# Editing a nanobody against a Nudix hydrolase domain

Our target is a Nudix hydrolase domain-containing protein: MEIKLQVGVKAFIVNPENKYLLLKRKQEKYPEVTDLWDIPGGRINRGMSLYDNLVRELKEETSLHLTSEPKIFAAQDILRMEGKHVIRLTYLVDVSGEVKLDGDEHVEYKWFNIQELKELEGLDGYAKKLLGRLE

Our starting nanobody is: QVKLQQSGGGLVQPGGSLRLSCAASESLSRFILMGWYRQAPGNQRELVATIDSRGYAYYADSVKGRFTISRDNAKNTVYLQMNNLEPGDTAVYYCNLFGRDYSGIVKDYWGQGTQVTVSS

The two are predicted to dock like this:
């Protein structure tokens, strides 16, 4: 069976109050997803650099602009689905602007401190695994 | 220093069509993302459609199947073909080019806006 390989880029965005931006996906757009809260980001478009994909995803999902060089934070394998292998690349980024959601993909956004994230029901499992590294 | 000149727009009856154009003063290859936003009175500006440097397009749900974004690299122009227009499409439409300036900093470049009015 052929395995489809994909790459996703994700952003941990922290504000001056040490809170992280998360987006809640619309269930209707993601019928197979049970944990709807995740950090911004998504699959890359082939032929564009990781940097360009990251800034594109942030612009499209949140209307935020990067203000510093993204720093790679983690790389994780997603092997949950038969026939799919997704490499999830998580970056730490600084941004400017006010959040304006993609109203078609996400229903809500919120800034969470670390303790709130550790207790958050419906937090994406791959994001959850990285919380201890944010301190 | 990037200048965007929008053209097209106007008054149209429901079910009609319009094509918006946005001509850039520089090569489109410089930009990461190109697109169209709209703003109706009393509302926030909202994304309508984007196309990236490789030709991947995104459309808001409200316009899927009716609008088509395209570009002509030889003319440095981005287009929005709007078909089957509805009164809810009435808005000022802005083109947006998004990319790095000469210092490497990402910036938005906005057109002047074009009124589209769909009569009820």
């Amino acid at each position: 069976m052929e395995i489809k390989l994909q790459v996703g880029v994700k952003a941990f965005i922290v504000n001056p109050e040490n809170k992280y931006l998360l987006l809640k996906r619309k269930q209707e757009k993601y019928p197979e997803v049970t944990d709807l809260w995740d950090i911004p980001g998504g699959r890359i478009n082939r032929g564009m650099s990781l940097y360009d994909n990251l800034v594109r995803e942030l612009k499209e999902e949140t209307s935020l602009h990067l203000t510093s060089e993204p720093k790679i934070f983690a790389a994780q394998d997603i092997l949950r689905m038969e026939g799919k292998h997704v490499i999830r690349l998580t970056y730490l980024v600084d941004v400017s602007g006010e959040v304006k959601l993609d109203g078609d993909e996400h229903v809500e956004y919120k800034w969470f401190n670390i303790q709130e994230l550790k207790e958050l029901e419906g937090l994406d499992g791959y994001a959850k695994k990285l919380l201890g590294r944010l301190e | 220093q990037v200048k965007l000149q929008q053209s097209g727009g106007g008054l149209v009856q429901p079910g009609g069509s319009l094509r918006l154009s946005c001509a850039a003063s520089e090569s489109l290859s410089r930009f990461i993302l190109m697109g169209w936003y709209r703003q109706a009175p009393g509302n926030q500006r909202e994304l309508v459609a984007t196309i990236d440097s490789r030709g991947y397009a995104y459309y808001a749900d409200s316009v899927k199947g009716r609008f088509t974004i395209s570009r002509d690299n030889a003319k440095n122009t981005v287009y929005l073909q709007m078909n089957n227009l509805e009164p809810g499409d009435t808005a000022v439409y802005y083109c947006n080019l998004f990319g790095r300036d000469y210092s490497g900093i990402v910036k938005d470049y906005w057109g002047q806006g074009t009124q589209v009015t769909v009569s009820s």

The site combines a helical stretch of the target, including Y51, D52, V55, K59 and E60, with loops around N45, H65 and D104. All three nanobody CDRs reach it, along with some framework. Numbering runs sequentially along each chain, with no antibody scheme.

Every structure here is modeled, and every binding effect is a prediction rather than a measurement. We compare each mutant with the working design, the best one so far.

## R54S + Y58P

We evaluate R54S + Y58P for its effect on binding, and the predicted call is unfavorable. Beforehand, binder R54 in CDR2 lies against target G47 and hydrogen-bonds to its backbone, while binder Y58 only grazes the target. The mutant has no reliable pose. Serine may be too short, or proline may distort the backbone.

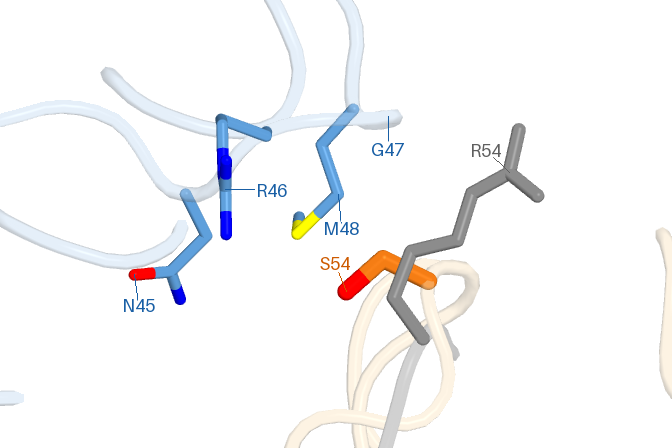
R54S beside target N45, R46, G47 and M48, with the old side chain gray, the new one orange and the target blue. These views use one predicted model apiece and draw its polar contacts as dashes; the description keeps to bonds found in a majority of the models.

## Y58D + F98W

Applied to this binder, Y58D + F98W is predicted to be detrimental. Binder F98 in CDR3 starts out against target V55, K59 and H65, and the mutant cannot be placed confidently. Tryptophan could crowd that patch, or aspartate could repel nearby target D104 and E105.

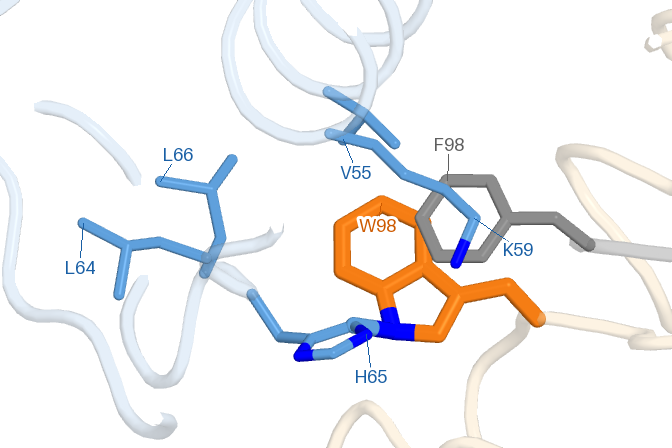
F98W with target V55, K59, L64, H65 and L66.

## R100W + D108E

Here's the takeaway for R100W + D108E: predicted binding deteriorates. Both original CDR3 residues make salt bridges, binder R100 with target D52 and binder D108 with target K59. Tryptophan removes one charge and glutamate moves the other, but without a trustworthy pose we cannot say which matters.

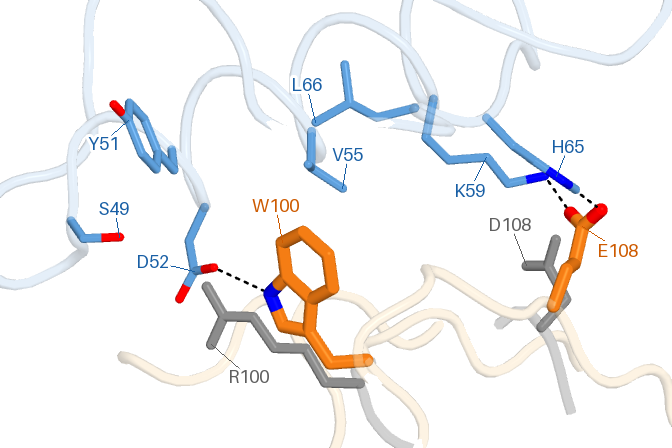
R100W and D108E with target Y51, D52, K59 and H65.

## Y58K

In the Y58K variant, the modeled interaction is strengthened. The binder's tyrosine only brushes target D104 and E105, whereas lysine forms a salt bridge with target E60. A flexible positive side chain plausibly suits this acidic neighborhood. Y58K enters the working design.

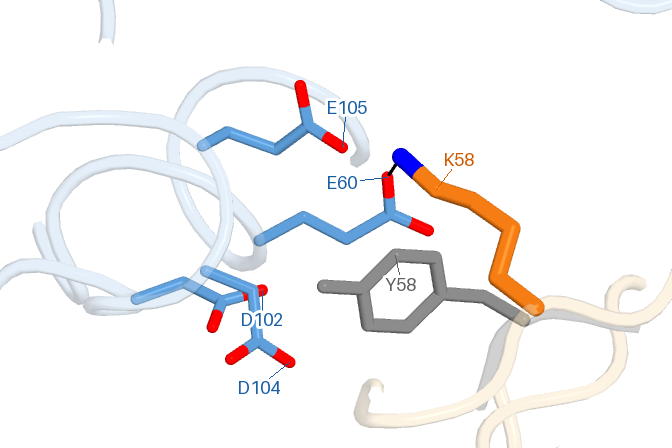
Y58K with target E60, D102, D104 and E105.

## S53T + D108Q

For S53T + D108Q, the predicted effect is strongly unfavorable. Binder S53 in CDR2 hardly meets target M48, but binder D108 pairs with target K59 and hydrogen-bonds to H65. No dependable pose emerges. Neutral glutamine cannot keep the salt bridge, a likely cost, though threonine may contribute.

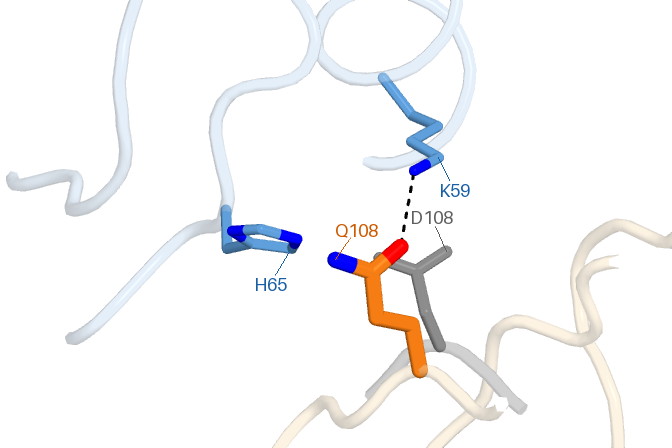
D108Q with target K59 and H65.

## Y56N + V106L

Our model estimates that Y56N + V106L boosts binding. Binder position 56 in CDR2 rests against target N45 before and after. In CDR3, valine only skims the target, while the longer leucine packs against target V55 and L66 and makes a backbone hydrogen bond to H65.

Elsewhere, binder T50 gains a hydrogen bond to target E60, and binder R100 trades its salt bridge for a hydrogen bond to target Y51. Better hydrophobic contact is an appealing explanation, but the edits arrive together. We keep both.

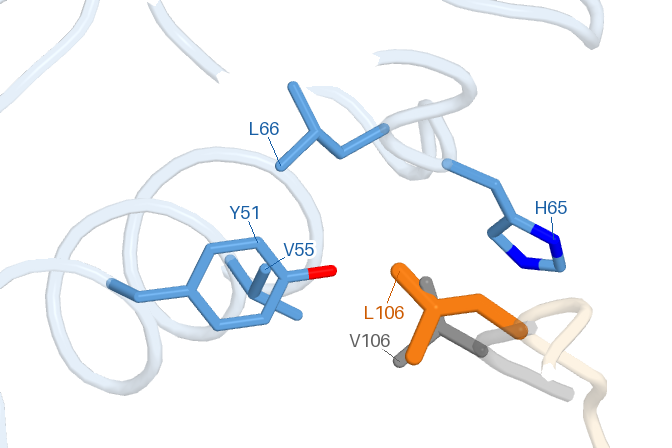
V106L with target Y51, V55, H65 and L66.

## L106P

We assess L106P, and the computed verdict is unfavorable. The binder's packing against target V55 and L66 fades to glancing contact, and the backbone bond to H65 disappears. Proline's short reach and constrained backbone probably both count against it.

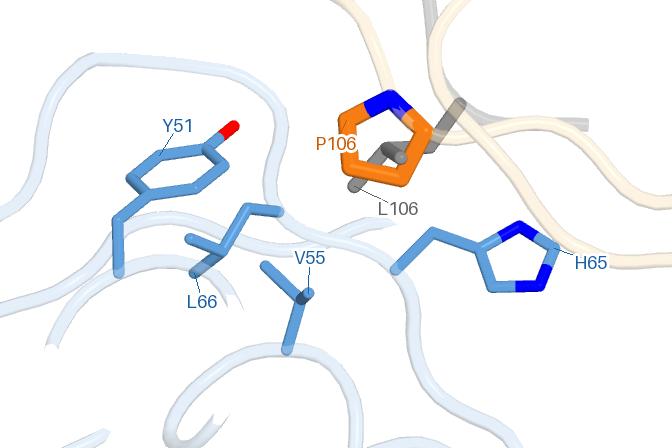
L106P with target Y51, V55, H65 and L66.

## L106N

On this binder, L106N is predicted to harm binding. Asparagine keeps the backbone bond to target H65 and adds a hydrogen bond to the backbone of L66, yet gives up leucine's packing. The extra polar contact apparently cannot replace the hydrophobic one.

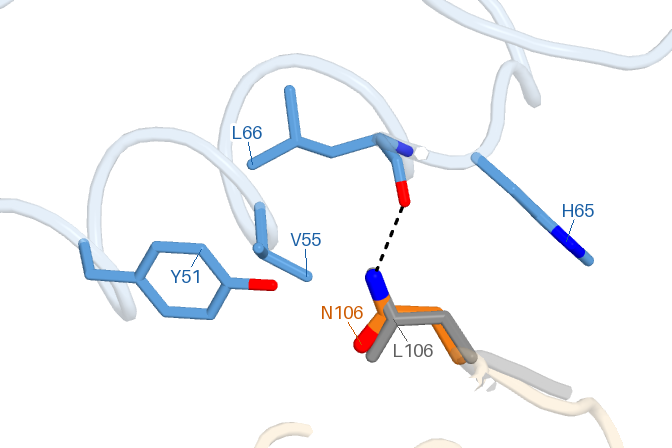
L106N with target Y51, V55, H65 and L66.

## D52S

The takeaway for D52S is that modeled binding deteriorates. This is the binder's own D52, in CDR2, which hydrogen-bonds to target N45 and leans on M48. Serine keeps only the M48 contact. Binder N56 picks up a hydrogen bond to target N45, but binder R100 shifts from target Y51 to target D52. Serine may simply lack the reach.

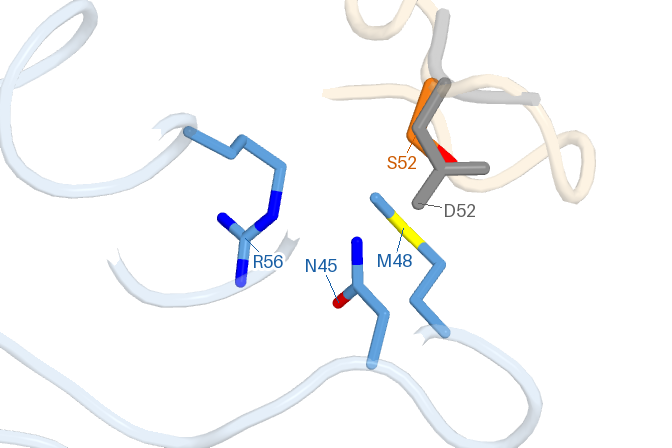
Binder D52S with target N45, M48 and R56.

## I32R + R54Q

In the I32R + R54Q variant, the predicted interaction is greatly weakened. Binder I32 in CDR1 packs against target D52 and V55; arginine exchanges that for a salt bridge to target D52. Glutamine at binder 54 retains the contacts with target G47 and M48, while binder R100 loses its packing on target Y51. Lost packing may outweigh the new bridge, though either edit could be responsible.

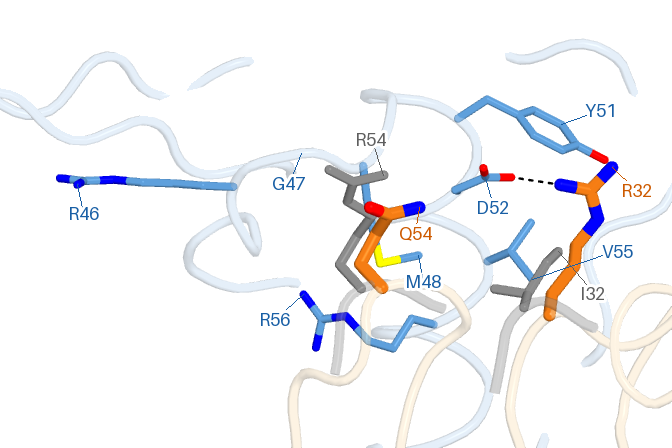
I32R and R54Q with target G47, M48, D52 and V55.

## D52Q

For D52Q, the computed effect is strongly unfavorable. With no reliable pose, we cannot tell what replaces the binder aspartate's contacts with target N45 and M48. Both shorter serine and longer glutamine fall behind, suggesting that aspartate's length, charge or both matter.

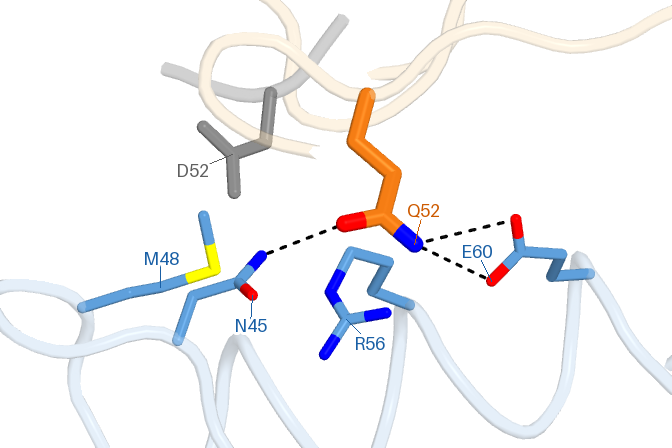
Binder D52Q with target N45, M48, R56 and E60.

## L106T

Our model estimates that L106T diminishes binding. Threonine still touches target V55 and hydrogen-bonds to the backbone of L66, but loses the L66 packing and the H65 bond. All three replacements for this binder leucine forfeit packing against target L66, which points to hydrophobic reach.

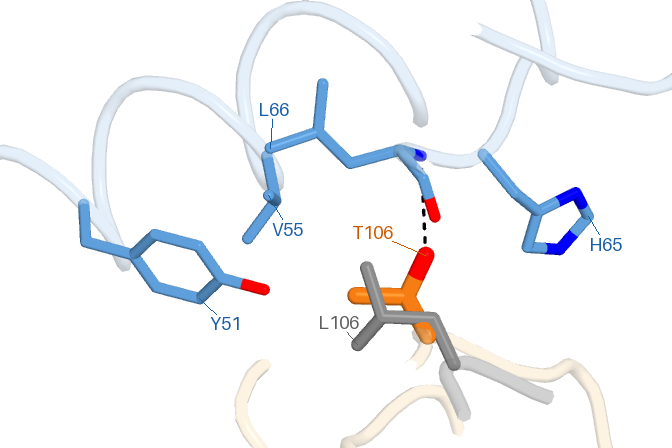
L106T with target Y51, V55, H65 and L66.

## L33H + R100K

We evaluate L33H + R100K, and the predicted call is favorable. In CDR1, binder L33 lies against target R56 and E60; histidine lies against K59 and E60 and adds a hydrogen bond to E60. Lysine at binder 100 still packs on target Y51, without arginine's hydrogen bond.

Neighbors adjust too. Binder I32 gains target R56 and binder Y37 gains target D102, while binder T50 loses its bond to target E60 and binder K58 loses a salt bridge to target D102. Histidine may suit the charged surroundings, but neither edit earns sole credit. Both join the working design.

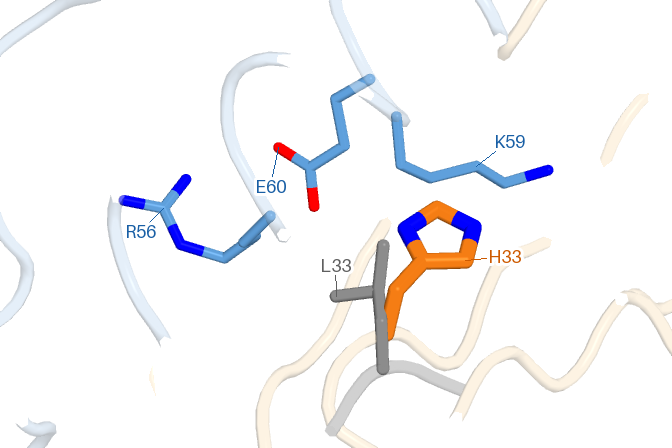
L33H with target R56, K59 and E60.

## R54A

Applied here, R54A is predicted to be highly detrimental. Alanine still touches target G47, as arginine does, so the local contacts do not explain the drop. Farther away, binder R45 loses a salt bridge with target D102 and binder I32 leaves target R56, while other contacts form. The binder may be settling differently.

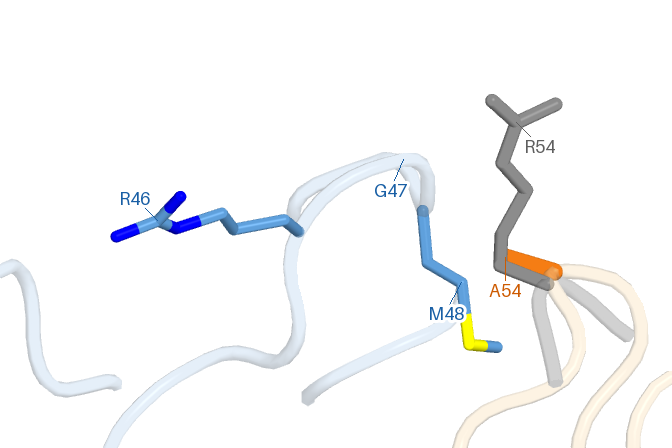
R54A with target R46, G47 and M48.

## R54A + S103R

Here's the takeaway for R54A + S103R: predicted binding deteriorates sharply. Alanine touches target G47 and now M48, and binder 103 in CDR3 makes no lasting contact as serine or arginine. Adding a positive charge there does not rescue R54A.

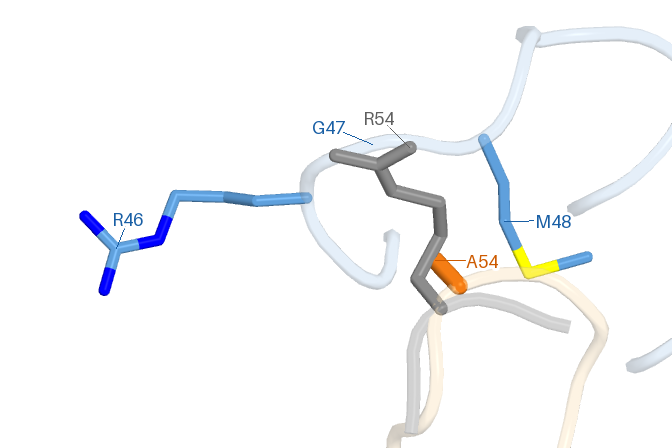
R54A with target R46, G47 and M48.

## F98V

In the F98V variant, the modeled interaction is greatly weakened. The binder's phenylalanine spans target V55, K59 and H65, and with valine no confident placement remains. This single edit suggests that a small hydrophobic side chain cannot cover the patch.

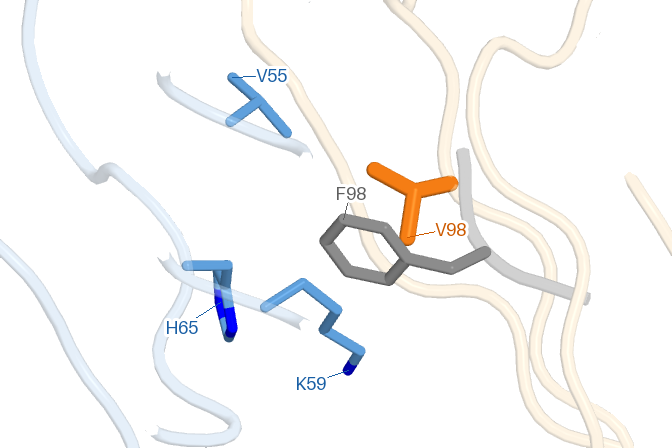
F98V with target V55, K59 and H65.

## F31M + H33L

For F31M + H33L, the predicted effect is unfavorable. Binder 31 in CDR1 has no persistent target contact either way. Leucine at binder 33 returns to target R56 and E60 without histidine's hydrogen bond, and several neighboring contacts revert. This supports histidine, although F31M could affect the loop's shape.

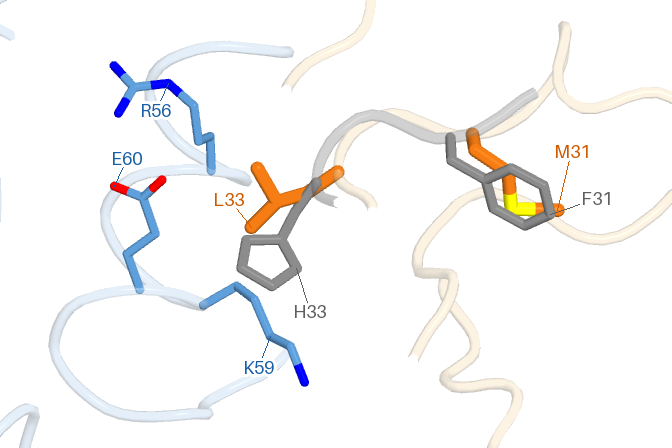
F31M and H33L with target R56, K59 and E60.

## What this target wants

The best design carries L33H + Y56N + Y58K + R100K + V106L. Its modeled interface is confident, and it is predicted to bind far better than the start.

Its sequence is: QVKLQQSGGGLVQPGGSLRLSCAASESLSRFIHMGWYRQAPGNQRELVATIDSRGNAKYADSVKGRFTISRDNAKNTVYLQMNNLEPGDTAVYYCNLFGKDYSGILKDYWGQGTQVTVSS

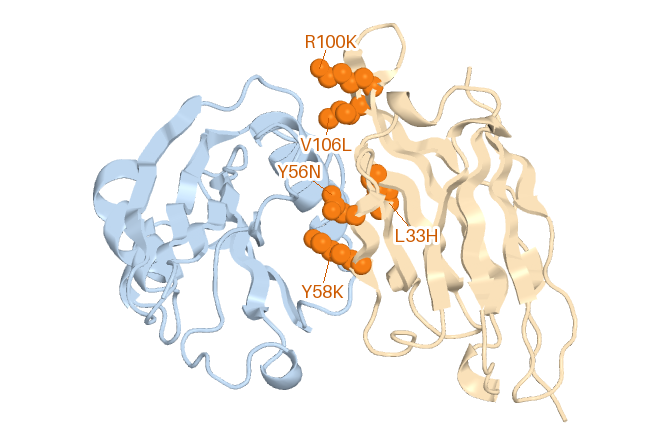
The final complex, with the target pale blue, the binder pale orange and the changed side chains as orange spheres.

The predictions favor hydrophobic cover around target V55, supplied by binder F98, L106 and I32. Phenylalanine and leucine have the clearest support, while isoleucine's comes from a paired edit.

Around that patch, they favor well-placed polar groups: binder D52 at target N45, binder D108 at target K59 and H65, and binder H33 at target E60, the last two supported only by paired edits. Binder 58 prefers lysine, which ends up bridging to target E57. Binder 54 does best as arginine, for reasons the contacts leave unclear. Binder N56 and K100 fit, with their individual contributions unresolved.

The predictions argue against shrinking binder F98 or R54, replacing binder D52 with serine or glutamine, and putting proline or a small polar residue at binder 106. Here, a new hydrogen bond or salt bridge bought at the expense of packing tends to be a poor trade.